Designing a nanobody against a HicA family toxin

A glycine sits just past the end of a helix on this bacterial type II toxin-antitoxin protein, a HicA family toxin, and having no side chain, it leaves its backbone open to a partner.

Target: MTRKAKLYAKARVNPRGLRFAEFVALVKAFGFAFDHQTGSHRIHKHATIGRIVNVQPASDGKAKAVQVRAFLAIIERYGLSLEDEG

Starting nanobody: QVQLVESGGGLVQAGGSLRLSCGASGTISNIYYMGWYRQASGKQRELVASILSDGSTNYADSVKGRFTISRDNAKNTVYLQMNSLKPEDTAVYYCKATELSGYGTYPYWGQGTQVTVSS

Predicted starting complex, target first:
């Protein structure tokens, strides 16, 4: 199982356990690229599907679970996979 | 092995209609996502419409009200009804299917079908 696949599995099993850097890596692995930042909001965009993902660190250095869950819902809704290059 | 076969493309005058079809074949049990994408010459590929196995749909703003996606789960087939076509709809249209497996998702892409809308 690749590093990217392990991160995806970790996020699906335990969104609360994902570190901020892991979530950023996972978002990029699914073809989202950093677009811009407004305050603590780091906006990533997927050019093909026209969707954005907001990424913010939680105070404990982890990703915000609500954002991880929202990201996973986008992956499902738009049929994204790690085998797609973006 | 899943094979996607697109059909229904062609040349049509503005205001006309076309119906695209894409069949998925092979030994698959978990196609949960099917969708249509398009790529105009010199432009990035974009999502046109998608449909999940539960029937929920998504459309690009540029095609809402003109295009309708549907699927036949028994045949693993997805359709795109394109009405009120505009020259801006000219592109190669690609079918995508995403299989859900125990370890994640896997995409299959068709080879594309040309749609040309003349003014």

Every structure and outcome here comes from a computer model, and real binding may differ. Residues are numbered sequentially along each chain, not by an antibody scheme.

At the start, the nanobody's CDR loops surround the target's Glu76 to Leu80, including that glycine, Gly79, while its framework meets Thr48 and Ile49. Each candidate is compared with the template, the best design so far.

1. Problem: N58A removes a CDR2 hydrogen bond and packing with the target's Tyr78, while T98Y replaces a CDR3 threonine bonded to the target's Gly79 backbone. Is predicted binding better, worse or the same? Solution: Far worse, with no reliable pose. Alanine cannot make the side-chain bond and tyrosine may crowd Gly79, but either could be responsible.

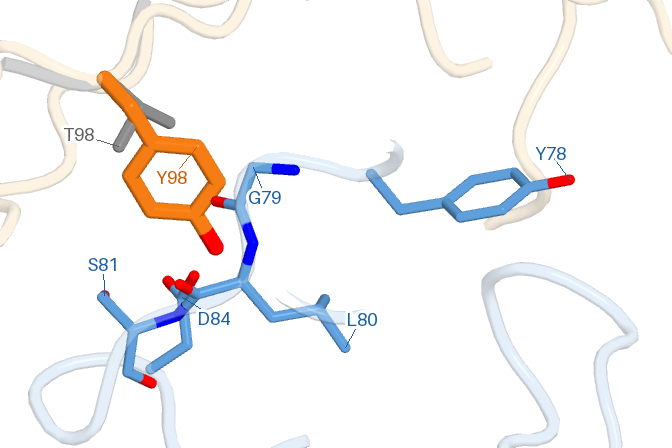
T98Y overlaid on the template's pose near Tyr78, Gly79 and Leu80, with the old side chain gray, the new orange and target residues blue. The close-ups each come from a single predicted structure, whose polar contacts are dashed; the text goes by what most predictions agree on, which may be fewer bonds.

2. Problem: Y32N changes a CDR1 tyrosine resting on the target's Glu76, and G104E changes a CDR3 glycine with no steady contact. How does the pair look for predicted binding? Solution: Unremarkable, with little change. Asn32 only brushes Glu76, and Glu104 grazes the target's Ala5. The binder's Lys96 loses its salt bridge to Asp84, which suggests that bridge is dispensable.

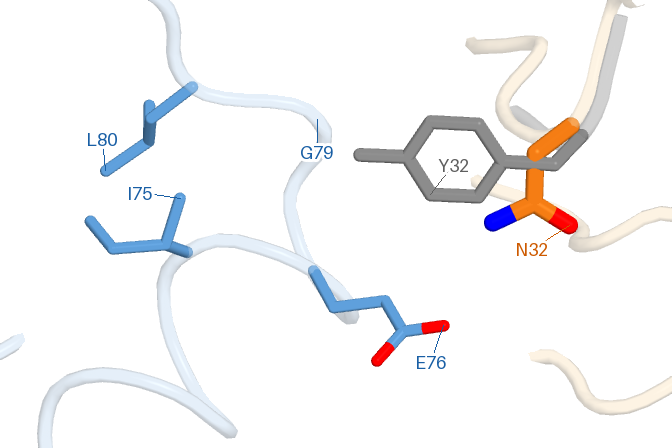
Y32N beside the target's Ile75 and Glu76.

3. Problem: In CDR3, T105P replaces a threonine hydrogen-bonded to the target's Leu80 backbone, and P107S a proline lying against its Glu83 and Asp84. Do they make the modelled association less stable? Solution: No, it becomes more stable, and both enter the template. Pro105 nestles against Tyr8, Phe30, Leu80 and Ser81, while Ser107 bonds to Ser81 and the Gly79 backbone. Nonpolar packing and new polar bonds together seem to outweigh what is lost, including the salt bridge to Asp84.

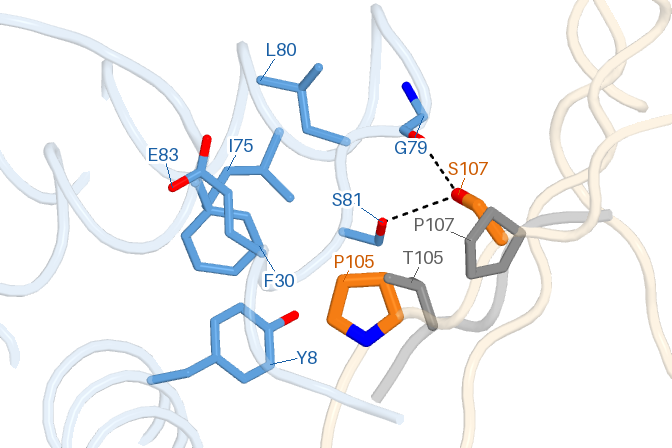
T105P and P107S among the target's Tyr8, Phe30, Gly79, Leu80 and Ser81.

4. Problem: Y32H swaps the ring against the target's Glu76, and K96G removes a CDR3 lysine that bonds to the target's Gly79 backbone. Which direction does predicted binding move? Solution: Sharply downward, and the model cannot place the binder reliably. Since position 32 has already tolerated asparagine, the missing lysine is the likelier cause.

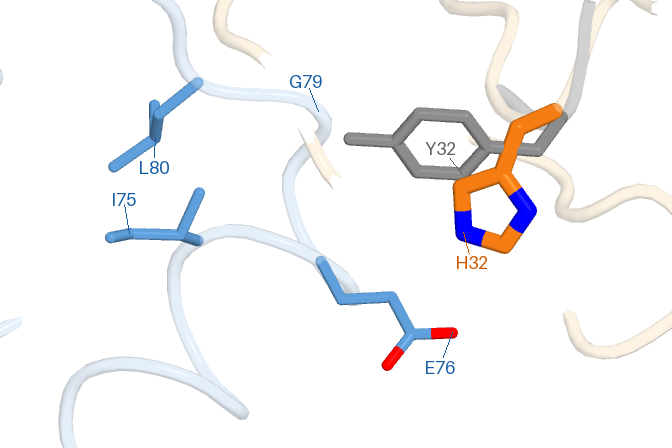
Y32H overlaid on the template's pose near the target's Glu76 and Gly79.

5. Problem: G104L enlarges a glycine that now grazes the target's Tyr8, and S107F replaces the serine bonded to its Gly79 and Ser81. Is this a predicted upgrade? Solution: No, a large downgrade, without a trustworthy pose. Phenylalanine lacks serine's hydroxyl and may be too big for its place, though this candidate alone cannot separate the substitutions.

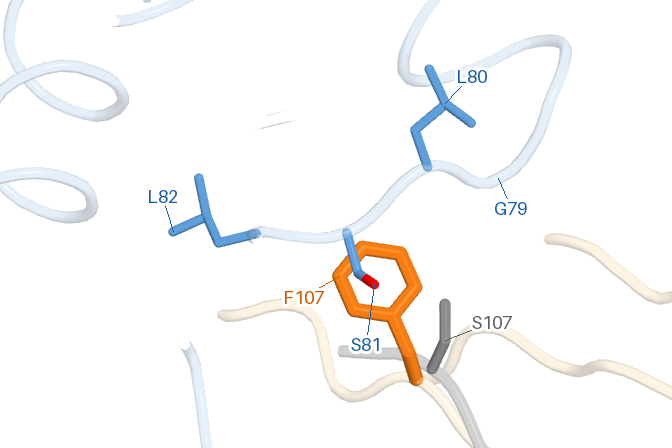
S107F overlaid on the template's pose near the target's Gly79 and Ser81.

6. Problem: Y33T shrinks a CDR1 tyrosine spanning the target's Arg77, Tyr78 and Gly79, and Y106N changes a CDR3 tyrosine that just reaches its Ser81. Does the pair improve predicted binding, or is it a liability? Solution: It is a serious liability, and no dependable pose emerges. Tyr33 has more contact to lose, but Tyr106 might help shape the loop.

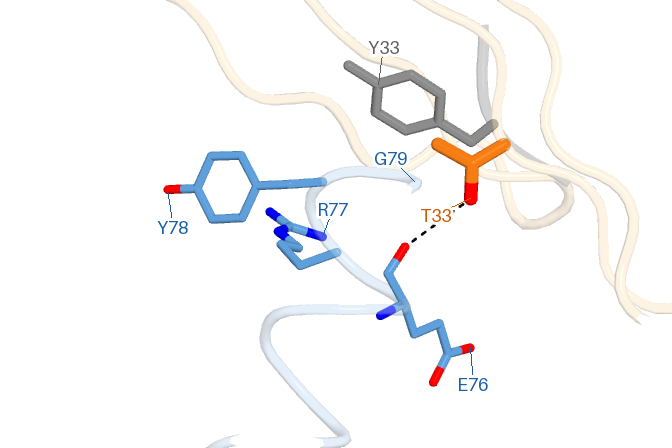
Y33T beside the target's Arg77, Tyr78 and Gly79.

7. Problem: G104L now comes alone, replacing the glycine that skims the target's Tyr8. Is the candidate expected to bind better, worse or the same? Solution: Better, and Leu104 joins the template. It lies against Ala5 and Tyr8, a helical surface that plausibly suits a nonpolar side chain, while the binder's Tyr103 shifts from Met1 to Arg12. This points to S107F as the trouble in candidate 5.

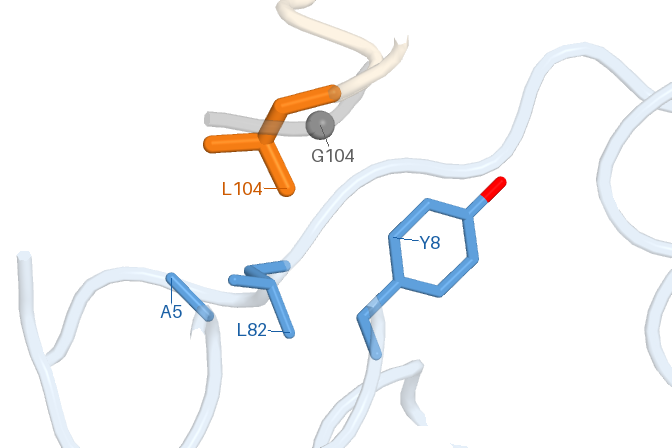
G104L beside the target's Ala5, Tyr8 and Leu82.

8. Problem: Y32S removes the ring on the target's Glu76, and L104W enlarges the leucine on its Ala5 and Tyr8. How does predicted binding look? Solution: Poor; it deteriorates greatly. Ser32 holds no steady contact. Trp104 additionally reaches Met1 and Leu82, but the binder's Pro105 leaves Leu80 and its Asn58 loses a bond to Arg77. Tryptophan may push the loop out of place, although Y32S could share the blame.

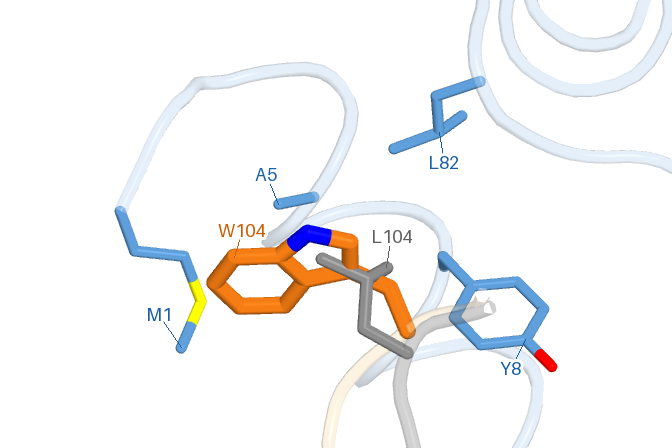
L104W among the target's Met1, Ala5, Tyr8 and Leu82.

9. Problem: N58V replaces the asparagine that bonds to the target's Arg77 and leans on its Tyr78, while E99V changes a CDR3 residue with no steady contact. Does the computed association become less stable? Solution: No, it gains stability, and both substitutions are kept. Val58 packs against Arg77 and Tyr78, suggesting that nonpolar contact can stand in for the bond. Val99 still makes no steady contact, but an indirect contribution remains possible.

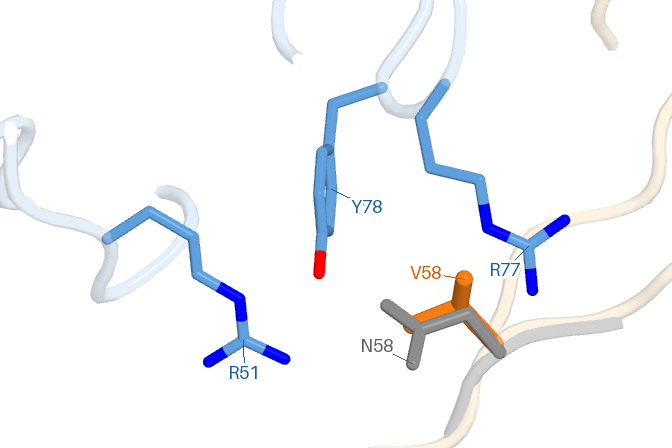
N58V beside the target's Arg77 and Tyr78.

10. Problem: In CDR3, L100Y changes a leucine without steady contacts, and Y103G removes a ring lying on the target's Tyr8, Ala9 and Arg12. Which way does predicted binding move? Solution: Nowhere much; it stays about flat. Tyr100 brushes Tyr8, Ile75 and Glu76, while Gly103 bonds to Arg12 through its backbone. That bond and small gains elsewhere may offset the missing ring.

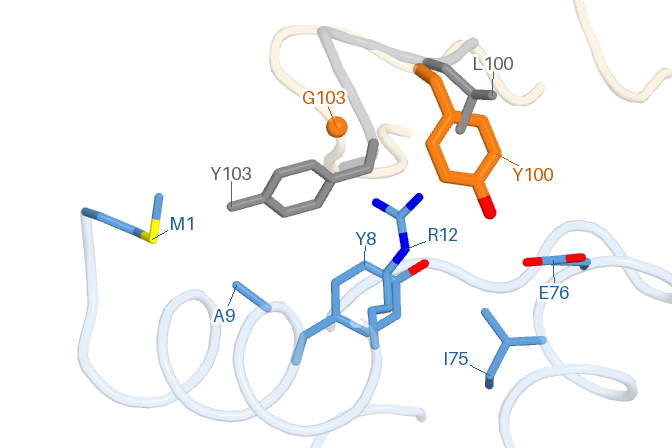
Y103G and L100Y near the target's Tyr8, Ala9, Arg12, Ile75 and Glu76.

11. Problem: Y32H changes the tyrosine on the target's Glu76, and L100Y again replaces the leucine that makes no lasting contact. Is this an upgrade in the model? Solution: No, more of a sidegrade. His32 bonds to the Glu76 backbone and Tyr100 makes only glancing contacts, while the binder's Tyr103 slips off Tyr8 and Ala9. Histidine's acceptability here strengthens the case against K96G in candidate 4.

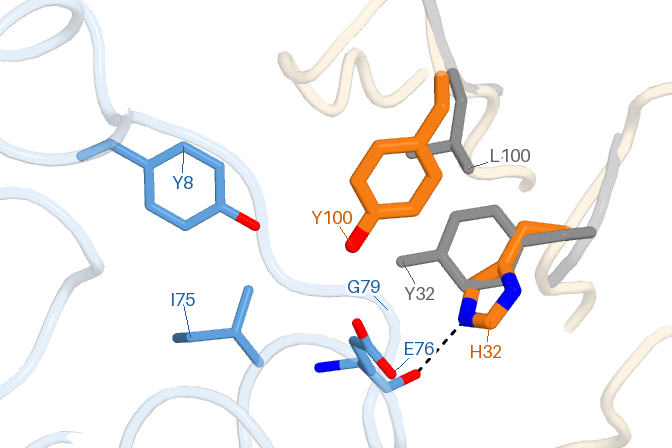
Y32H and L100Y near the target's Tyr8, Ile75 and Glu76.

12. Problem: Y33R replaces the ring against the target's Tyr78 and Gly79, and S56H replaces a CDR2 serine bonded to its Arg77. Is the pair a predicted improvement or a liability? Solution: A severe liability, leaving the pose uncertain. A flexible, charged arginine may be a poor substitute for a flat ring, and histidine may crowd Arg77. Neither is tested alone.

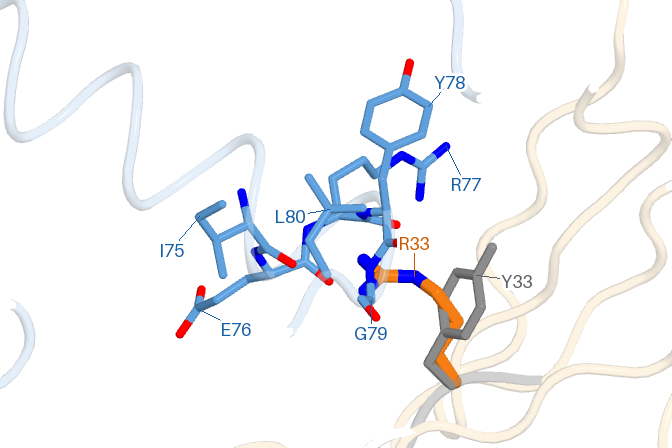
Y33R overlaid on the template's pose near the target's Arg77, Tyr78 and Gly79.

13. Problem: P105G removes the proline against the target's Tyr8, Leu80 and Ser81, and S107N alters the serine bonded to its Gly79 and Ser81. Is predicted binding better, worse or the same? Solution: Much worse, and the model settles on no convincing arrangement. Glycine gives up packing and rigidity, while asparagine, although polar, may not match serine's short reach. Either could unsettle CDR3.

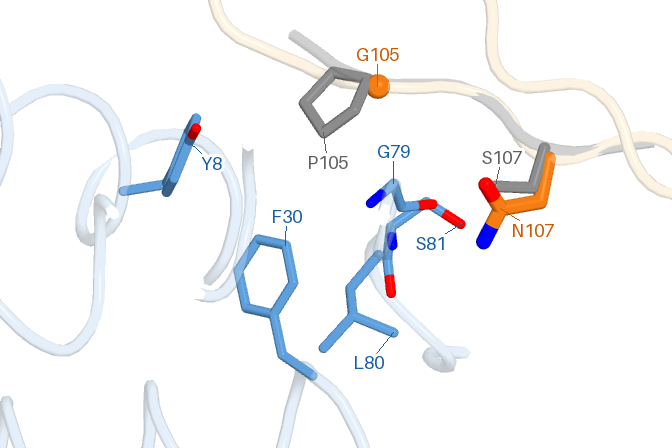
P105G and S107N overlaid on the template's pose near the target's Tyr8, Gly79, Leu80 and Ser81.

14. Problem: L100Y is tried by itself, where leucine has no steady hold on the target. How does it look for predicted binding? Solution: Unremarkable; binding is essentially unchanged. Tyr100 again only grazes Tyr8, Ile75 and Glu76, and the binder's Leu104 loses contact with Tyr8. This suggests that L100Y was not hiding a large cost of Y103G in candidate 10.

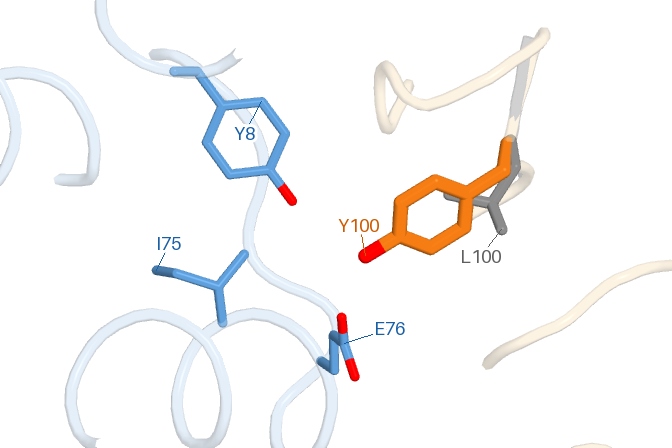
L100Y near the target's Tyr8, Ile75 and Glu76.

15. Problem: Y32H changes the ring on the target's Glu76, and S56G removes the hydroxyl bonded to its Arg77. Is the association expected to become less stable? Solution: No, stability is about the same. His32 both rests on Glu76 and bonds to its backbone, while Gly56 scarcely reaches Arg77. The serine's bond appears optional, at least alongside His32.

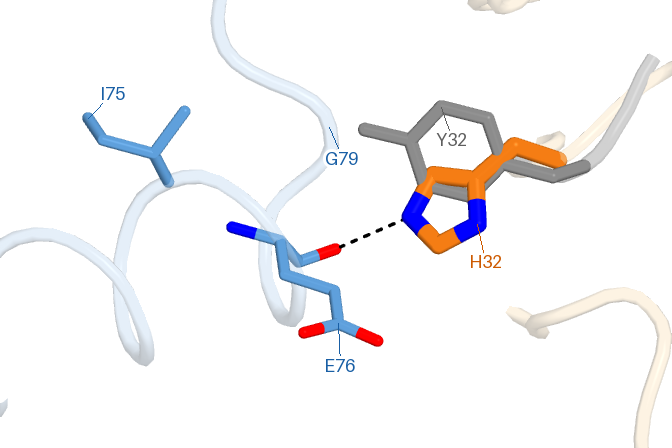
Y32H beside the target's Ile75, Glu76 and Gly79.

16. Problem: K96I puts a branched, nonpolar residue in place of the lysine bonded to the target's Gly79 backbone. Which direction does computed binding move? Solution: Steeply downward. Ile96 hardly reaches Gly79, and despite some new contacts elsewhere, the binder's Tyr103 and Pro105 lose packing. This single substitution shows that the position matters, probably because lysine's long side chain delivers an amine to a backbone carbonyl.

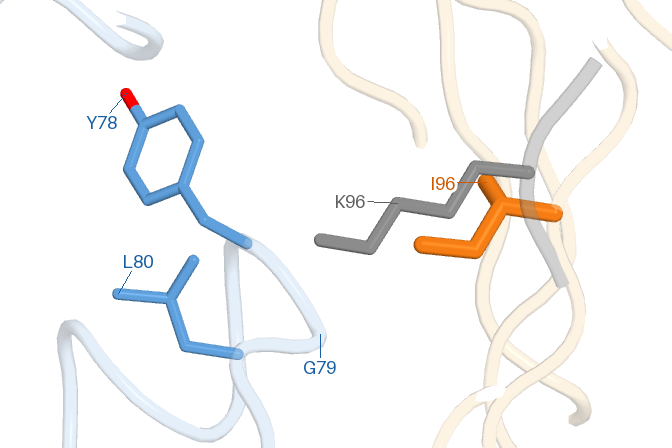
K96I beside the target's Tyr78, Gly79 and Leu80.

17. Problem: P105T restores the original threonine where proline meets the target's Tyr8, Leu80 and Ser81. Is it a predicted upgrade? Solution: No, a downgrade. Thr105 regains its bond to the Leu80 backbone, but proline's packing is gone and the binder's Tyr103 leaves Tyr8 and Arg12. Proline thus contributes in its own right, perhaps also by stiffening the loop.

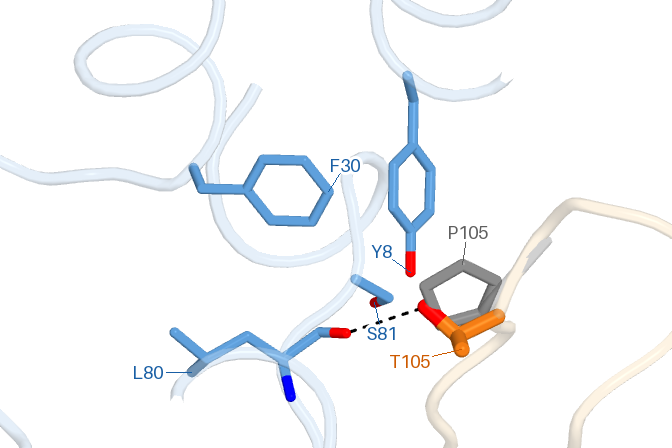
P105T among the target's Tyr8, Phe30, Leu80 and Ser81.

18. Problem: Y32R puts a positive charge where tyrosine rests on the target's Glu76, and L52Q changes a CDR2 leucine that skims its Glu76 and Arg77. Does this improve predicted binding, or is it a liability? Solution: It is a liability. Arg32 only brushes Glu76, forming no salt bridge, and Gln52 stays as peripheral as leucine. The contacts do not clearly explain the decline.

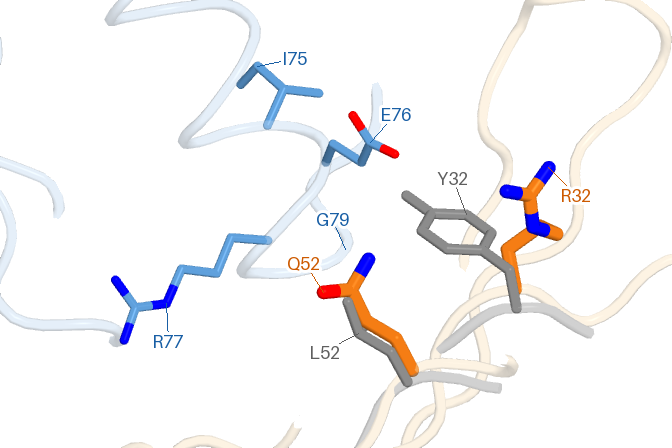
Y32R and L52Q near the target's Glu76 and Arg77.

The best design overall is candidate 9, carrying N58V, E99V, G104L, T105P and P107S. It is predicted to bind far better than the starting nanobody, and the model is confident of its interface.

Final nanobody: QVQLVESGGGLVQAGGSLRLSCGASGTISNIYYMGWYRQASGKQRELVASILSDGSTVYADSVKGRFTISRDNAKNTVYLQMNSLKPEDTAVYYCKATVLSGYLPYSYWGQGTQVTVSS

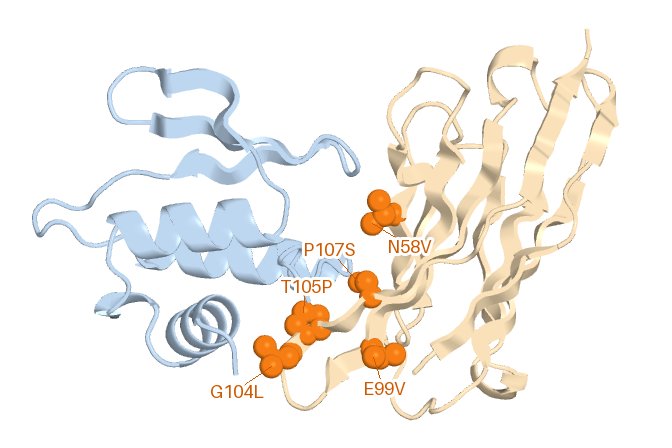
The final complex, with the target pale blue, the binder pale orange and side chains that differ from the start as orange spheres.

What does this target want? The predictions favor a binder that surrounds the target's Gly79 backbone with hydrogen-bonding side chains: long Lys96 and small Thr98 and Ser107. Beside these, they favor nonpolar packing, with Pro105 on the target's Tyr8, Leu80 and Ser81, and Leu104 on its Ala5 and Tyr8. Tyr33 and Val58 cover the helix end around the target's Tyr78, while framework Tyr37 and Leu47 hold the loop containing its Thr48.

Binder positions 32, 56, 100 and 103 accept some changes, and the salt bridge to the target's Asp84 appears unnecessary. The predictions argue against replacing Lys96 or Pro105, or putting a bulky ring at 107. Less certainly, because the evidence comes from paired substitutions, they also discourage large rings at 98 and 104 and the loss of the ring at 33.